The target is an IS110 family transposase from Flavobacteriaceae.

Target sequence: MNKDKEIYGIDISKSVFDVYSESAGHLQMANDQKGFKLLLKSLPERALVVMEATGYYHYRLAQYLYKKGVEVSVVNP

Starting binder sequence: DDEDEEEFILFKYFLLMKLLDRLENAADEAERRRLRYRLKKRLQQVEAQFAGTGIPDSSVSRSFRRMFRRVRRVLRRQAQ

This is the structural model for those sequences.
Amino acid sequence: MNKDKEIYGIDISKSVFDVYSESAGHLQMANDQKGFKLLLKSLPERALVVMEATGYYHYRLAQYLYKKGVEVSVVNP
Amino acid sequence: DDEDEEEFILFKYFLLMKLLDRLENAADEAERRRLRYRLKKRLQQVEAQFAGTGIPDSSVSRSFRRMFRRVRRVLRRQAQ
């Protein structure tokens, strides 16, 4: 039976994104390749990344994570 | 449909995470009161959504239960 997933909430802006998780609390990273690599490195083995669709600012991060095999849910409230 | 419901549940979890973080880092007492009220209302809405069915058994259900316990604990402590 698979371990329970930890939810990572991502709030994306033009220049940065904010990361919210139980294990790491609140962190902020650059919305570019440097920040994407830092986020990927910080994710636990079983993570579900959740982000709100925010214009186009989330496209690059979502695409990066999809390519790396990370489970991502982009939500449209 | 199951996918739409799961999406709403994940978004509500995310909103609780953000509100909790803002509340814990707020320095202004008036802001803390507003955030506490919003957090309480959001928790009530989520609990009402699951009142009849409970939290679905899924790979994230433990995360939801932990978040609800955490929010309730924070609201009880800051009610004083």

All structures and binding effects described here are computed estimates, and none has been tested by experiment.

## Trial 1: Positions 11 and 67

Binder Phe11, in helix 1, rests on target Glu52, Val75 and Pro77, while Met67, in helix 3, has no steady target contact. What happens with Phe11 to Tyr and Met67 to Leu?

Prediction: Affinity rises sharply in the model, and this design becomes the incumbent, the best so far. Tyr11 keeps the ring's packing and adds a hydrogen bond to target Glu52. Leu67 stays off the interface, and binder Glu7 and Leu10 lose some contacts. The new bond plausibly helps, though the paired mutations cannot be credited separately.

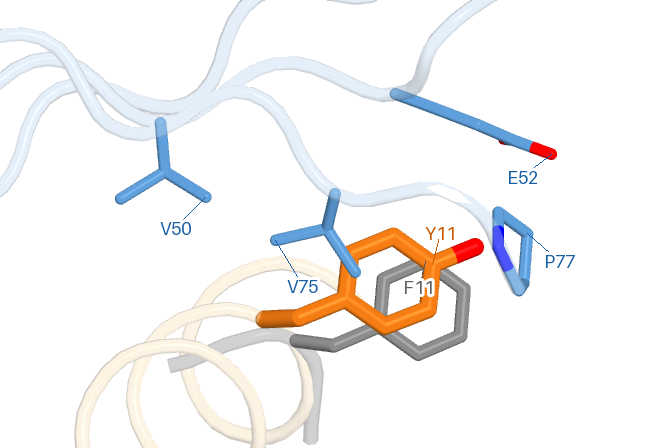
Phe11 to Tyr beside target Val50, Glu52, Val75 and Pro77, with the old side chain gray, the new one orange and target residues blue. Here and below, any dashes link polar atoms that lie close in one sampled model; only those that persist from model to model count as bonds in the text.

## Trial 2: Position 29

Binder Glu29, in helix 2, makes no lasting contact with the target. Does Glu29 to Pro matter?

Prediction: Modeled binding is essentially unchanged, so the incumbent stays. Pro29 is also off the interface. Proline often disrupts helices, but this position appears to tolerate it.

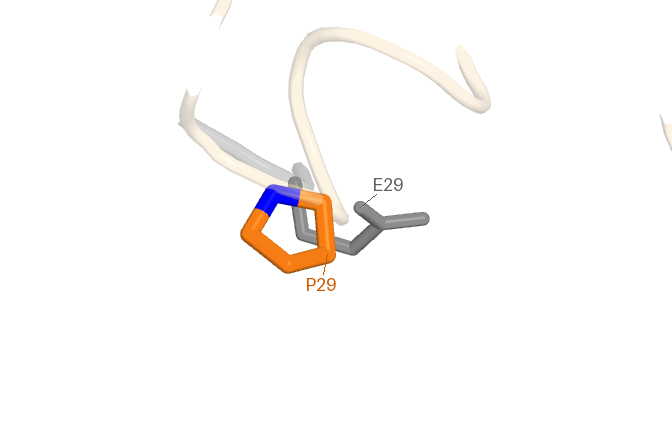
Glu29 to Pro, with no target residue near enough to draw.

## Trial 3: Position 14

In helix 1, binder Phe14 lies against target Gly9, Ile10, Asp11, Tyr20 and Val50. What does Phe14 to Leu do?

Prediction: The mutation is predicted to diminish binding and is dropped. Leu14 reaches only Gly9, although binder Glu7 and Leu10 regain contacts. Glycine's lack of a side chain leaves room on the target's strand, which a broad ring probably fills better than leucine.

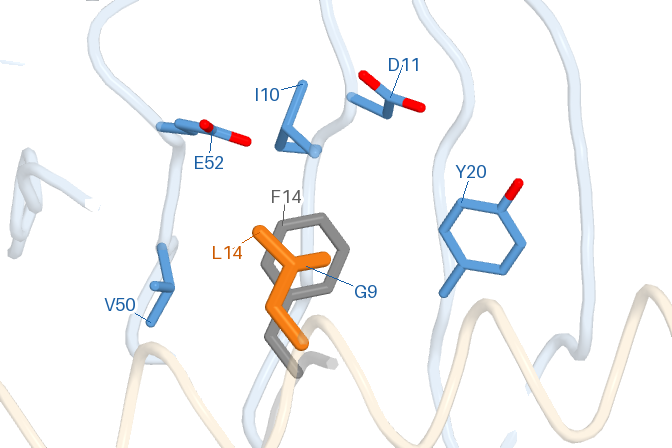
Phe14 to Leu among target Gly9, Ile10, Asp11, Tyr20, Val50 and Glu52.

## Trial 4: Positions 13 and 62

Binder Tyr13, in helix 1, touches target Ile7, and Arg62, in helix 3, forms a salt bridge with target Asp4. How do Tyr13 to Arg and Arg62 to Lys fare together?

Prediction: This variant is far less likely to bind, by the model, and the incumbent stands. It cannot be placed reliably on the target, so its contacts are unknown. Arginine may suit nonpolar Ile7 poorly, or lysine may be an inadequate partner for Asp4 despite its positive charge.

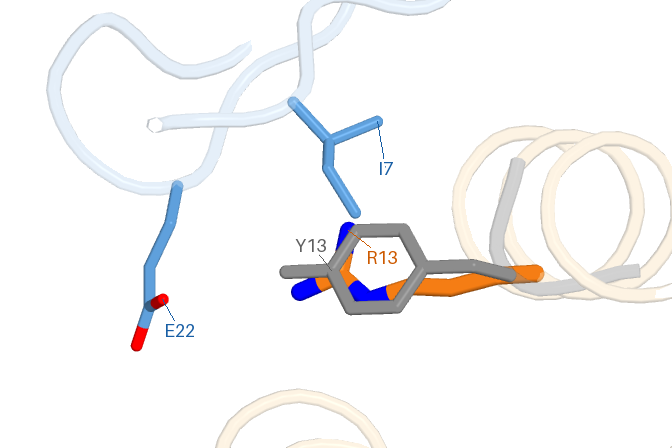
Tyr13 to Arg, shown with target Ile7 and Glu22.

## Trial 5: Positions 7 and 63

Binder Glu7, in helix 1, only grazes target Ser73, Val74 and Val75. Ser63, in helix 3, hydrogen-bonds to the backbone of target Lys5. What follows from Glu7 to Asn and Ser63 to Thr?

Prediction: The pair is predicted to boost binding, and both mutations are kept. Asn7 hydrogen-bonds to target Ser73. Thr63 preserves the backbone bond and also touches target Ile7, probably through its extra methyl group. Binder Leu10 and Tyr11 gain contact with target Val50, while Val60 leaves Ile7. Either mutation could account for the improvement.

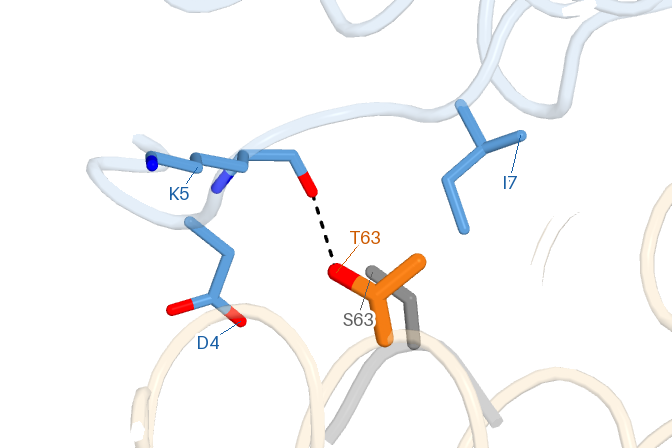
Ser63 to Thr next to target Asp4, Lys5 and Ile7.

## Trial 6: Positions 11 and 59

Binder Tyr11 hydrogen-bonds to target Glu52 and contacts Val50, Val75 and Pro77. Ser59, in helix 3, touches target Asp4 and bonds to the Lys5 backbone. What is the effect of Tyr11 to Phe with Ser59 to Lys?

Prediction: Predicted affinity falls steeply, and neither mutation is retained. Phe11 loses the Glu52 bond and the Pro77 contact. Lys59 bonds to target Lys5 backbone to backbone, but brings a positive charge near target Arg46. Both the missing hydroxyl and the repulsion may contribute.

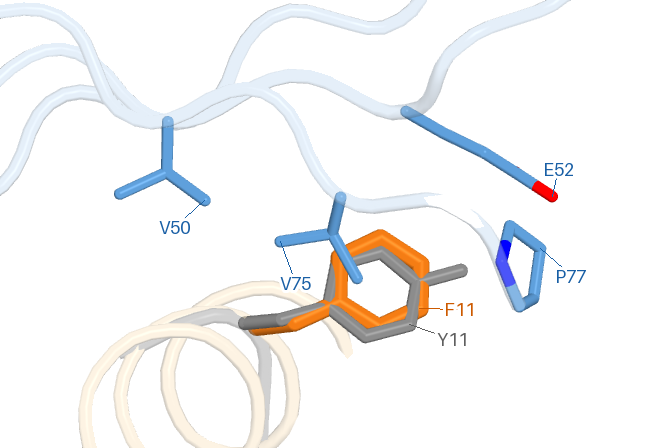
Tyr11 to Phe alongside target Val50, Glu52, Val75 and Pro77.

## Trial 7: Positions 11 and 63

Binder Tyr11 still bonds to target Glu52, while Thr63 bonds to the backbone of target Lys5 and touches Ile7. How does the complex respond to Tyr11 to Arg and Thr63 to Val?

Prediction: The mutations are predicted to destabilize it severely and are discarded. No dependable binding arrangement emerges. Arginine could in principle pair with Glu52, but it gives up the aromatic ring, and valine has threonine's shape without its hydrogen-bonding hydroxyl. Either loss might be responsible.

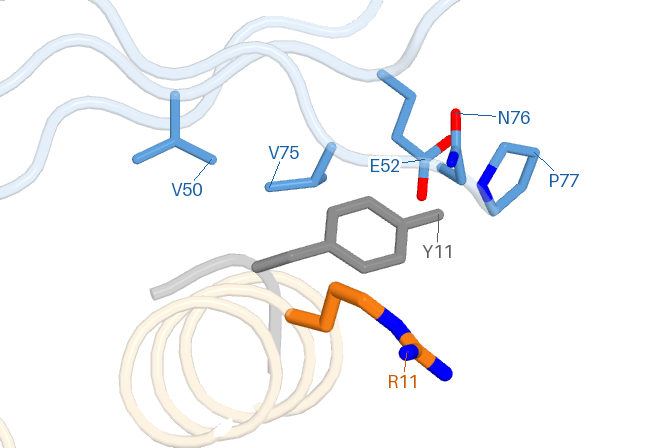
Tyr11 to Arg near target Val50, Glu52, Val75, Asn76 and Pro77.

## Trial 8: Positions 64 and 66

In helix 3, binder Phe64 leans on target Ile7, and Arg66 forms salt bridges with target Asp4 and Glu22. What comes of Phe64 to Trp and Arg66 to Glu?

Prediction: The design is predicted to bind much worse, leaving the incumbent in place. The model finds no convincing placement for it. Glutamate would probably be repelled by the acidic residues that arginine attracted, and the bulkier tryptophan may also fit poorly.

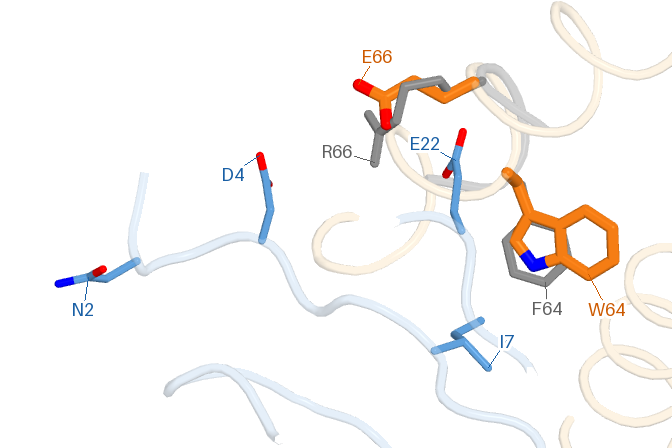
Arg66 to Glu and Phe64 to Trp, with target Asn2, Asp4, Ile7 and Glu22.

## Trial 9: Position 56

Binder Pro56 sits in the loop before helix 3, without steady target contact. What does Pro56 to Lys change?

Prediction: Predicted affinity rises, and Lys56 joins the incumbent. It makes no steady contact either, so the contacts do not explain the gain. A more flexible loop is one possibility.

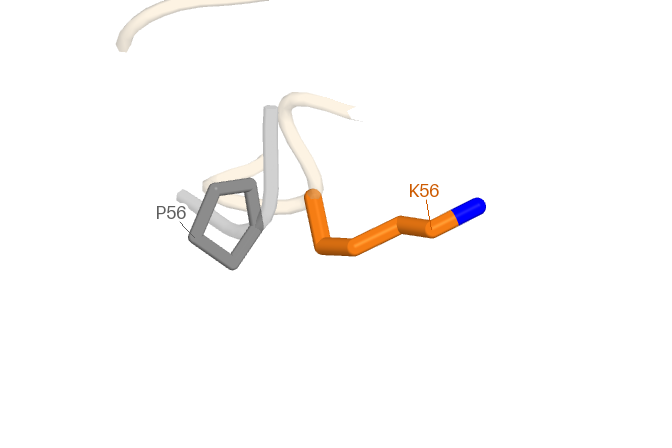
Pro56 to Lys, too far from the target for any of its residues to be drawn.

## Trial 10: Positions 8 and 40

Binder Phe8, in helix 1, touches target Val75, whereas Lys40, in helix 2, is off the interface. Where do Phe8 to Gln and Lys40 to Ser lead?

Prediction: The variant is predicted to bind about as well as the incumbent, which remains. Gln8 merely brushes target Val75 and Asn76, and Ser40 has no stable contact. The ring at position 8 seems dispensable.

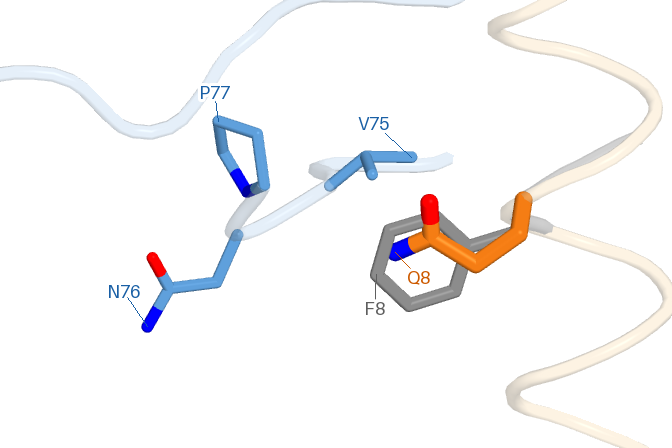
Phe8 to Gln beside target Val75, Asn76 and Pro77.

## Trial 11: Positions 59 and 64

Binder Ser59 hydrogen-bonds to the backbone of target Lys5, and Phe64 meets target Ile7. What results from Ser59 to His and Phe64 to Met?

Prediction: Together they are predicted to diminish binding greatly, so both are dropped. His59 touches target Asp4 and Lys5 without the hydrogen bond, and binder Thr63 loses its own bond to Lys5. Met64 no longer holds Ile7. Helix 3 seems to lose both polar and nonpolar anchoring, though each mutation's share is unclear.

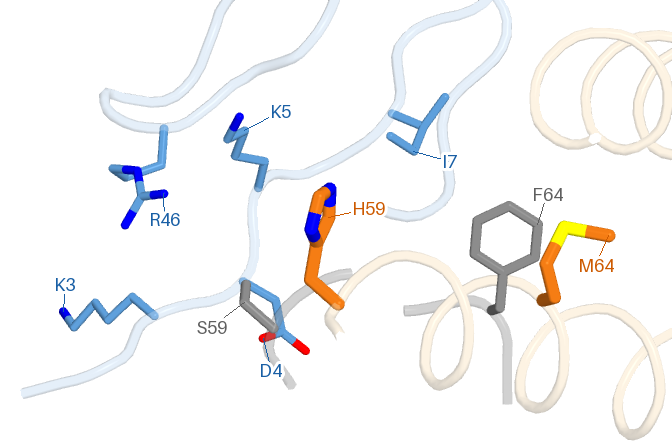
Ser59 to His and Phe64 to Met, with target Lys3, Asp4, Lys5, Ile7 and Arg46.

## Trial 12: Positions 3 and 60

Binder Glu3, in helix 1, lacks steady target contact, and Val60, in helix 3, rests against target Lys5. How do Glu3 to Gln and Val60 to Leu affect the complex?

Prediction: They are predicted to stabilize it, giving a new incumbent. Gln3 remains off the interface, while Leu60 reaches target Ile7 and binder Leu10 gains contact with target Leu48. The longer leucine may complete the nonpolar cluster around Ile7, although removing Glu3's charge could also contribute.

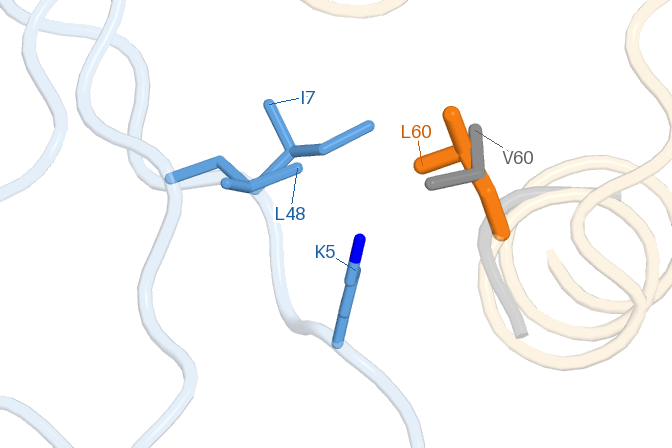
Val60 to Leu near target Lys5, Ile7 and Leu48.

## Trial 13: Position 21

Binder Asp21, in helix 1, contacts target Tyr20 and His26 and hydrogen-bonds to the histidine. Does Asp21 to Thr make a difference?

Prediction: Predicted affinity holds about level, and Asp21 stays. Thr21 touches the same residues without the hydrogen bond, which suggests that this bond contributes little.

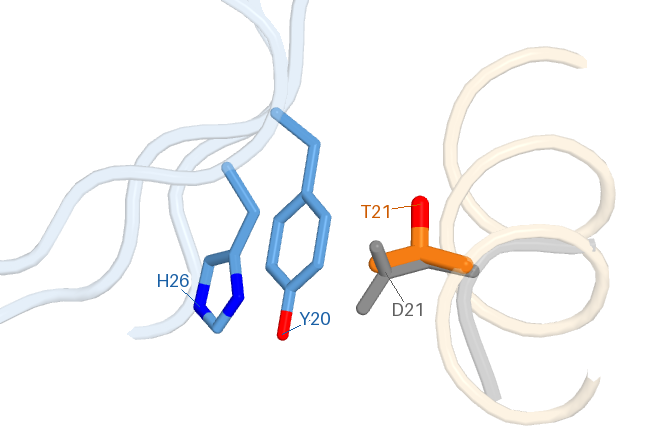
Asp21 to Thr against target Tyr20 and His26.

## Trial 14: Position 13

The ring of binder Tyr13 lies on target Ile7. What happens with Tyr13 to Leu?

Prediction: The design is less likely to bind, by the model, and is set aside. Leu13 hardly reaches Ile7. Binder Met17 shifts from target Tyr20 to Ile7, while Leu60 and Phe64 lose their hold on Ile7. The ring may help organize this whole cluster.

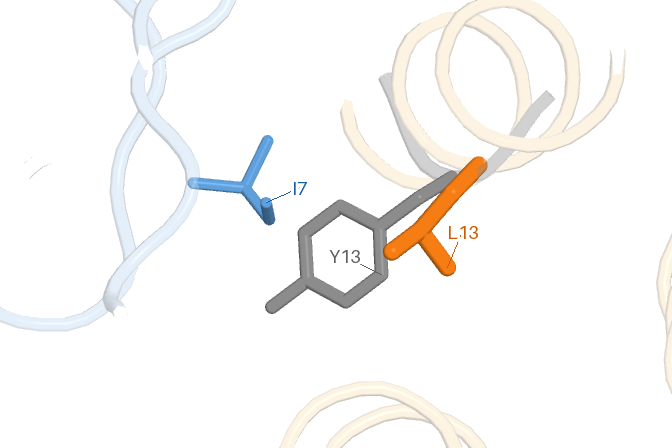
Tyr13 to Leu beside target Ile7.

## Trial 15: Position 14

Binder Phe14 still spans target Gly9, Ile10, Asp11, Tyr20 and Val50. How does Phe14 to Leu fare in the current incumbent?

Prediction: Modeled affinity falls, as in Trial 3, and Phe14 is retained. Leu14 touches only Gly9 and Tyr20, and binder Tyr11 loses contact with target Val50. The repeat supports the inference that leucine covers too little of this surface.

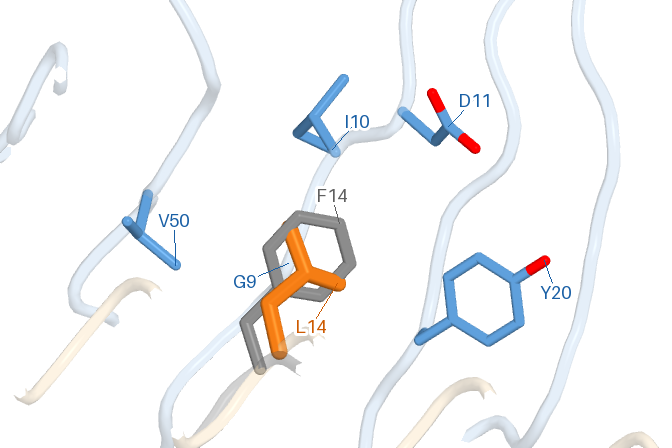
Phe14 to Leu with target Gly9, Ile10, Asp11, Tyr20 and Val50.

## Trial 16: Positions 40 and 52

Binder Lys40 and Gly52, both in helix 2, have no regular contact with the target. What do Lys40 to Ser and Gly52 to Lys do?

Prediction: The model shows no appreciable change in binding, and the incumbent is kept. Both new side chains stay off the interface, which probably explains the tolerance.

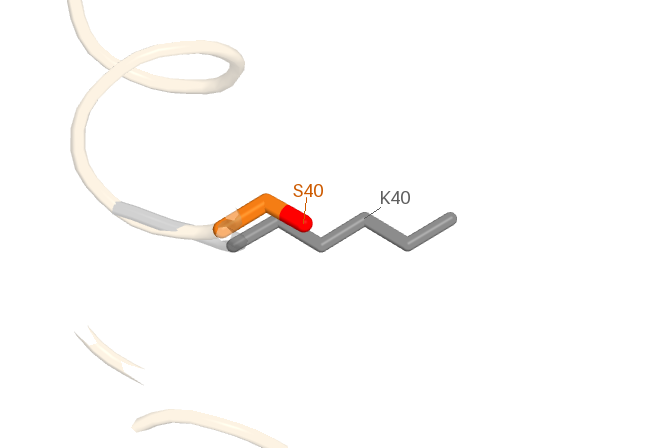
Lys40 to Ser, with no target residue within drawing range.

## Trial 17: Positions 12 and 64

Binder Lys12, in helix 1, makes no steady target contact, while Phe64 sits against target Ile7. What is the outcome of Lys12 to Gln with Phe64 to Met?

Prediction: A large drop in predicted affinity rules out the pair. Neither new residue holds the target, and binder Leu60 also slips off Ile7. Met64 accompanied a similar drop in Trial 11, making loss of the ring the likelier cause, though it is not tested alone.

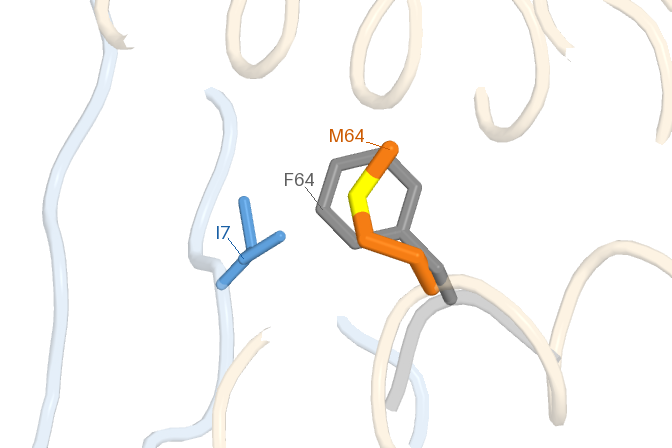
Phe64 to Met near target Ile7.

## Trial 18: Position 13

With binder Tyr13 still resting on target Ile7, what does Tyr13 to Ile bring?

Prediction: It is predicted to bind far worse, so tyrosine stays. Ile13 only skims target Ile7, and binder Leu10 loses that contact as Met17 gains it. Taken with the leucine result, this suggests that being nonpolar is insufficient: the position seems to need the ring's reach and breadth.

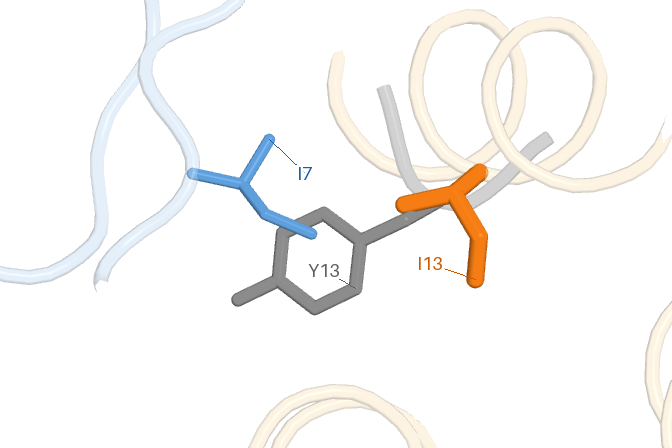
Tyr13 to Ile next to target Ile7.

## Trial 19: Position 11

Binder Tyr11 contacts target Val50, Val75 and Pro77 and hydrogen-bonds to Glu52. What follows from Tyr11 to Glu?

Prediction: The mutation is predicted to destabilize the complex strongly and is not adopted. Glu11 still touches Val75 and Pro77, but loses Val50 and the hydrogen bond, and places a negative charge beside Glu52. Repulsion and reduced packing probably combine.

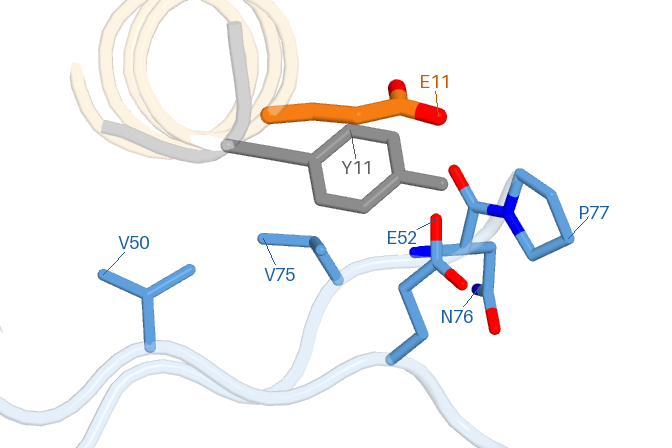
Tyr11 to Glu among target Val50, Glu52, Val75, Asn76 and Pro77.

## What the target wants from a binder

The best design overall comes from Trial 12 and is predicted to bind far better than the start, with a confidently modeled interface. It carries Glu3 to Gln, Glu7 to Asn, Phe11 to Tyr, Pro56 to Lys, Val60 to Leu, Ser63 to Thr and Met67 to Leu.

Final binder sequence: DDQDEENFILYKYFLLMKLLDRLENAADEAERRRLRYRLKKRLQQVEAQFAGTGIKDSSLSRTFRRLFRRVRRVLRRQAQ

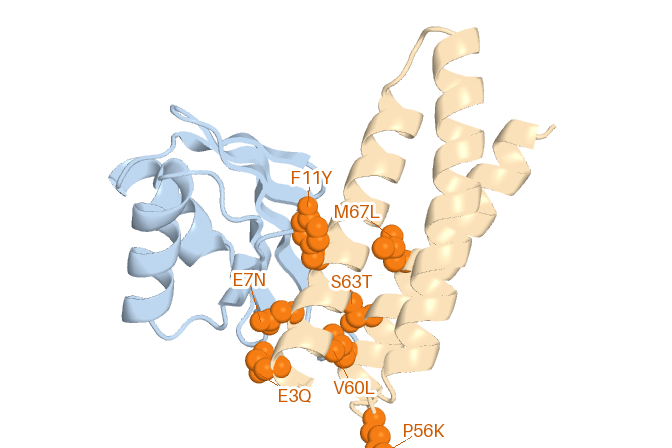
The final complex, with the target pale blue, the binder pale orange and side chains that differ from the start as orange spheres.

The predictions favor aromatic rings against the target's strands. In binder helix 1, Tyr11 covers target Val50, Val75 and Pro77 while bonding to Glu52, Phe14 fills the space over target Gly9, and Tyr13 rests on target Ile7. Binder Leu10, Leu60, Thr63 and Phe64 complete the nonpolar cluster around Ile7.

Around this core, the favored design uses small polar side chains: binder Asn7 bonds to target Ser73, and Ser59 and Thr63 to the target's Lys5 backbone. It also pairs opposite charges, with binder Lys18 at target Asp11, Arg62 at Asp4, and Arg66 at Asp4 and Glu22. Binder positions 8, 21, 29, 40 and 52 tolerate the changes tried, while Lys56 is favored over proline for reasons the contacts leave unexplained.

The predictions argue against leucine or isoleucine at binder position 13, leucine at 14 and glutamate at 11. Less certainly, because these changes came in pairs, they discourage replacing Phe64, removing the hydroxyls at 11, 59 and 63, or placing like charges near target Asp4, Glu22 and Arg46.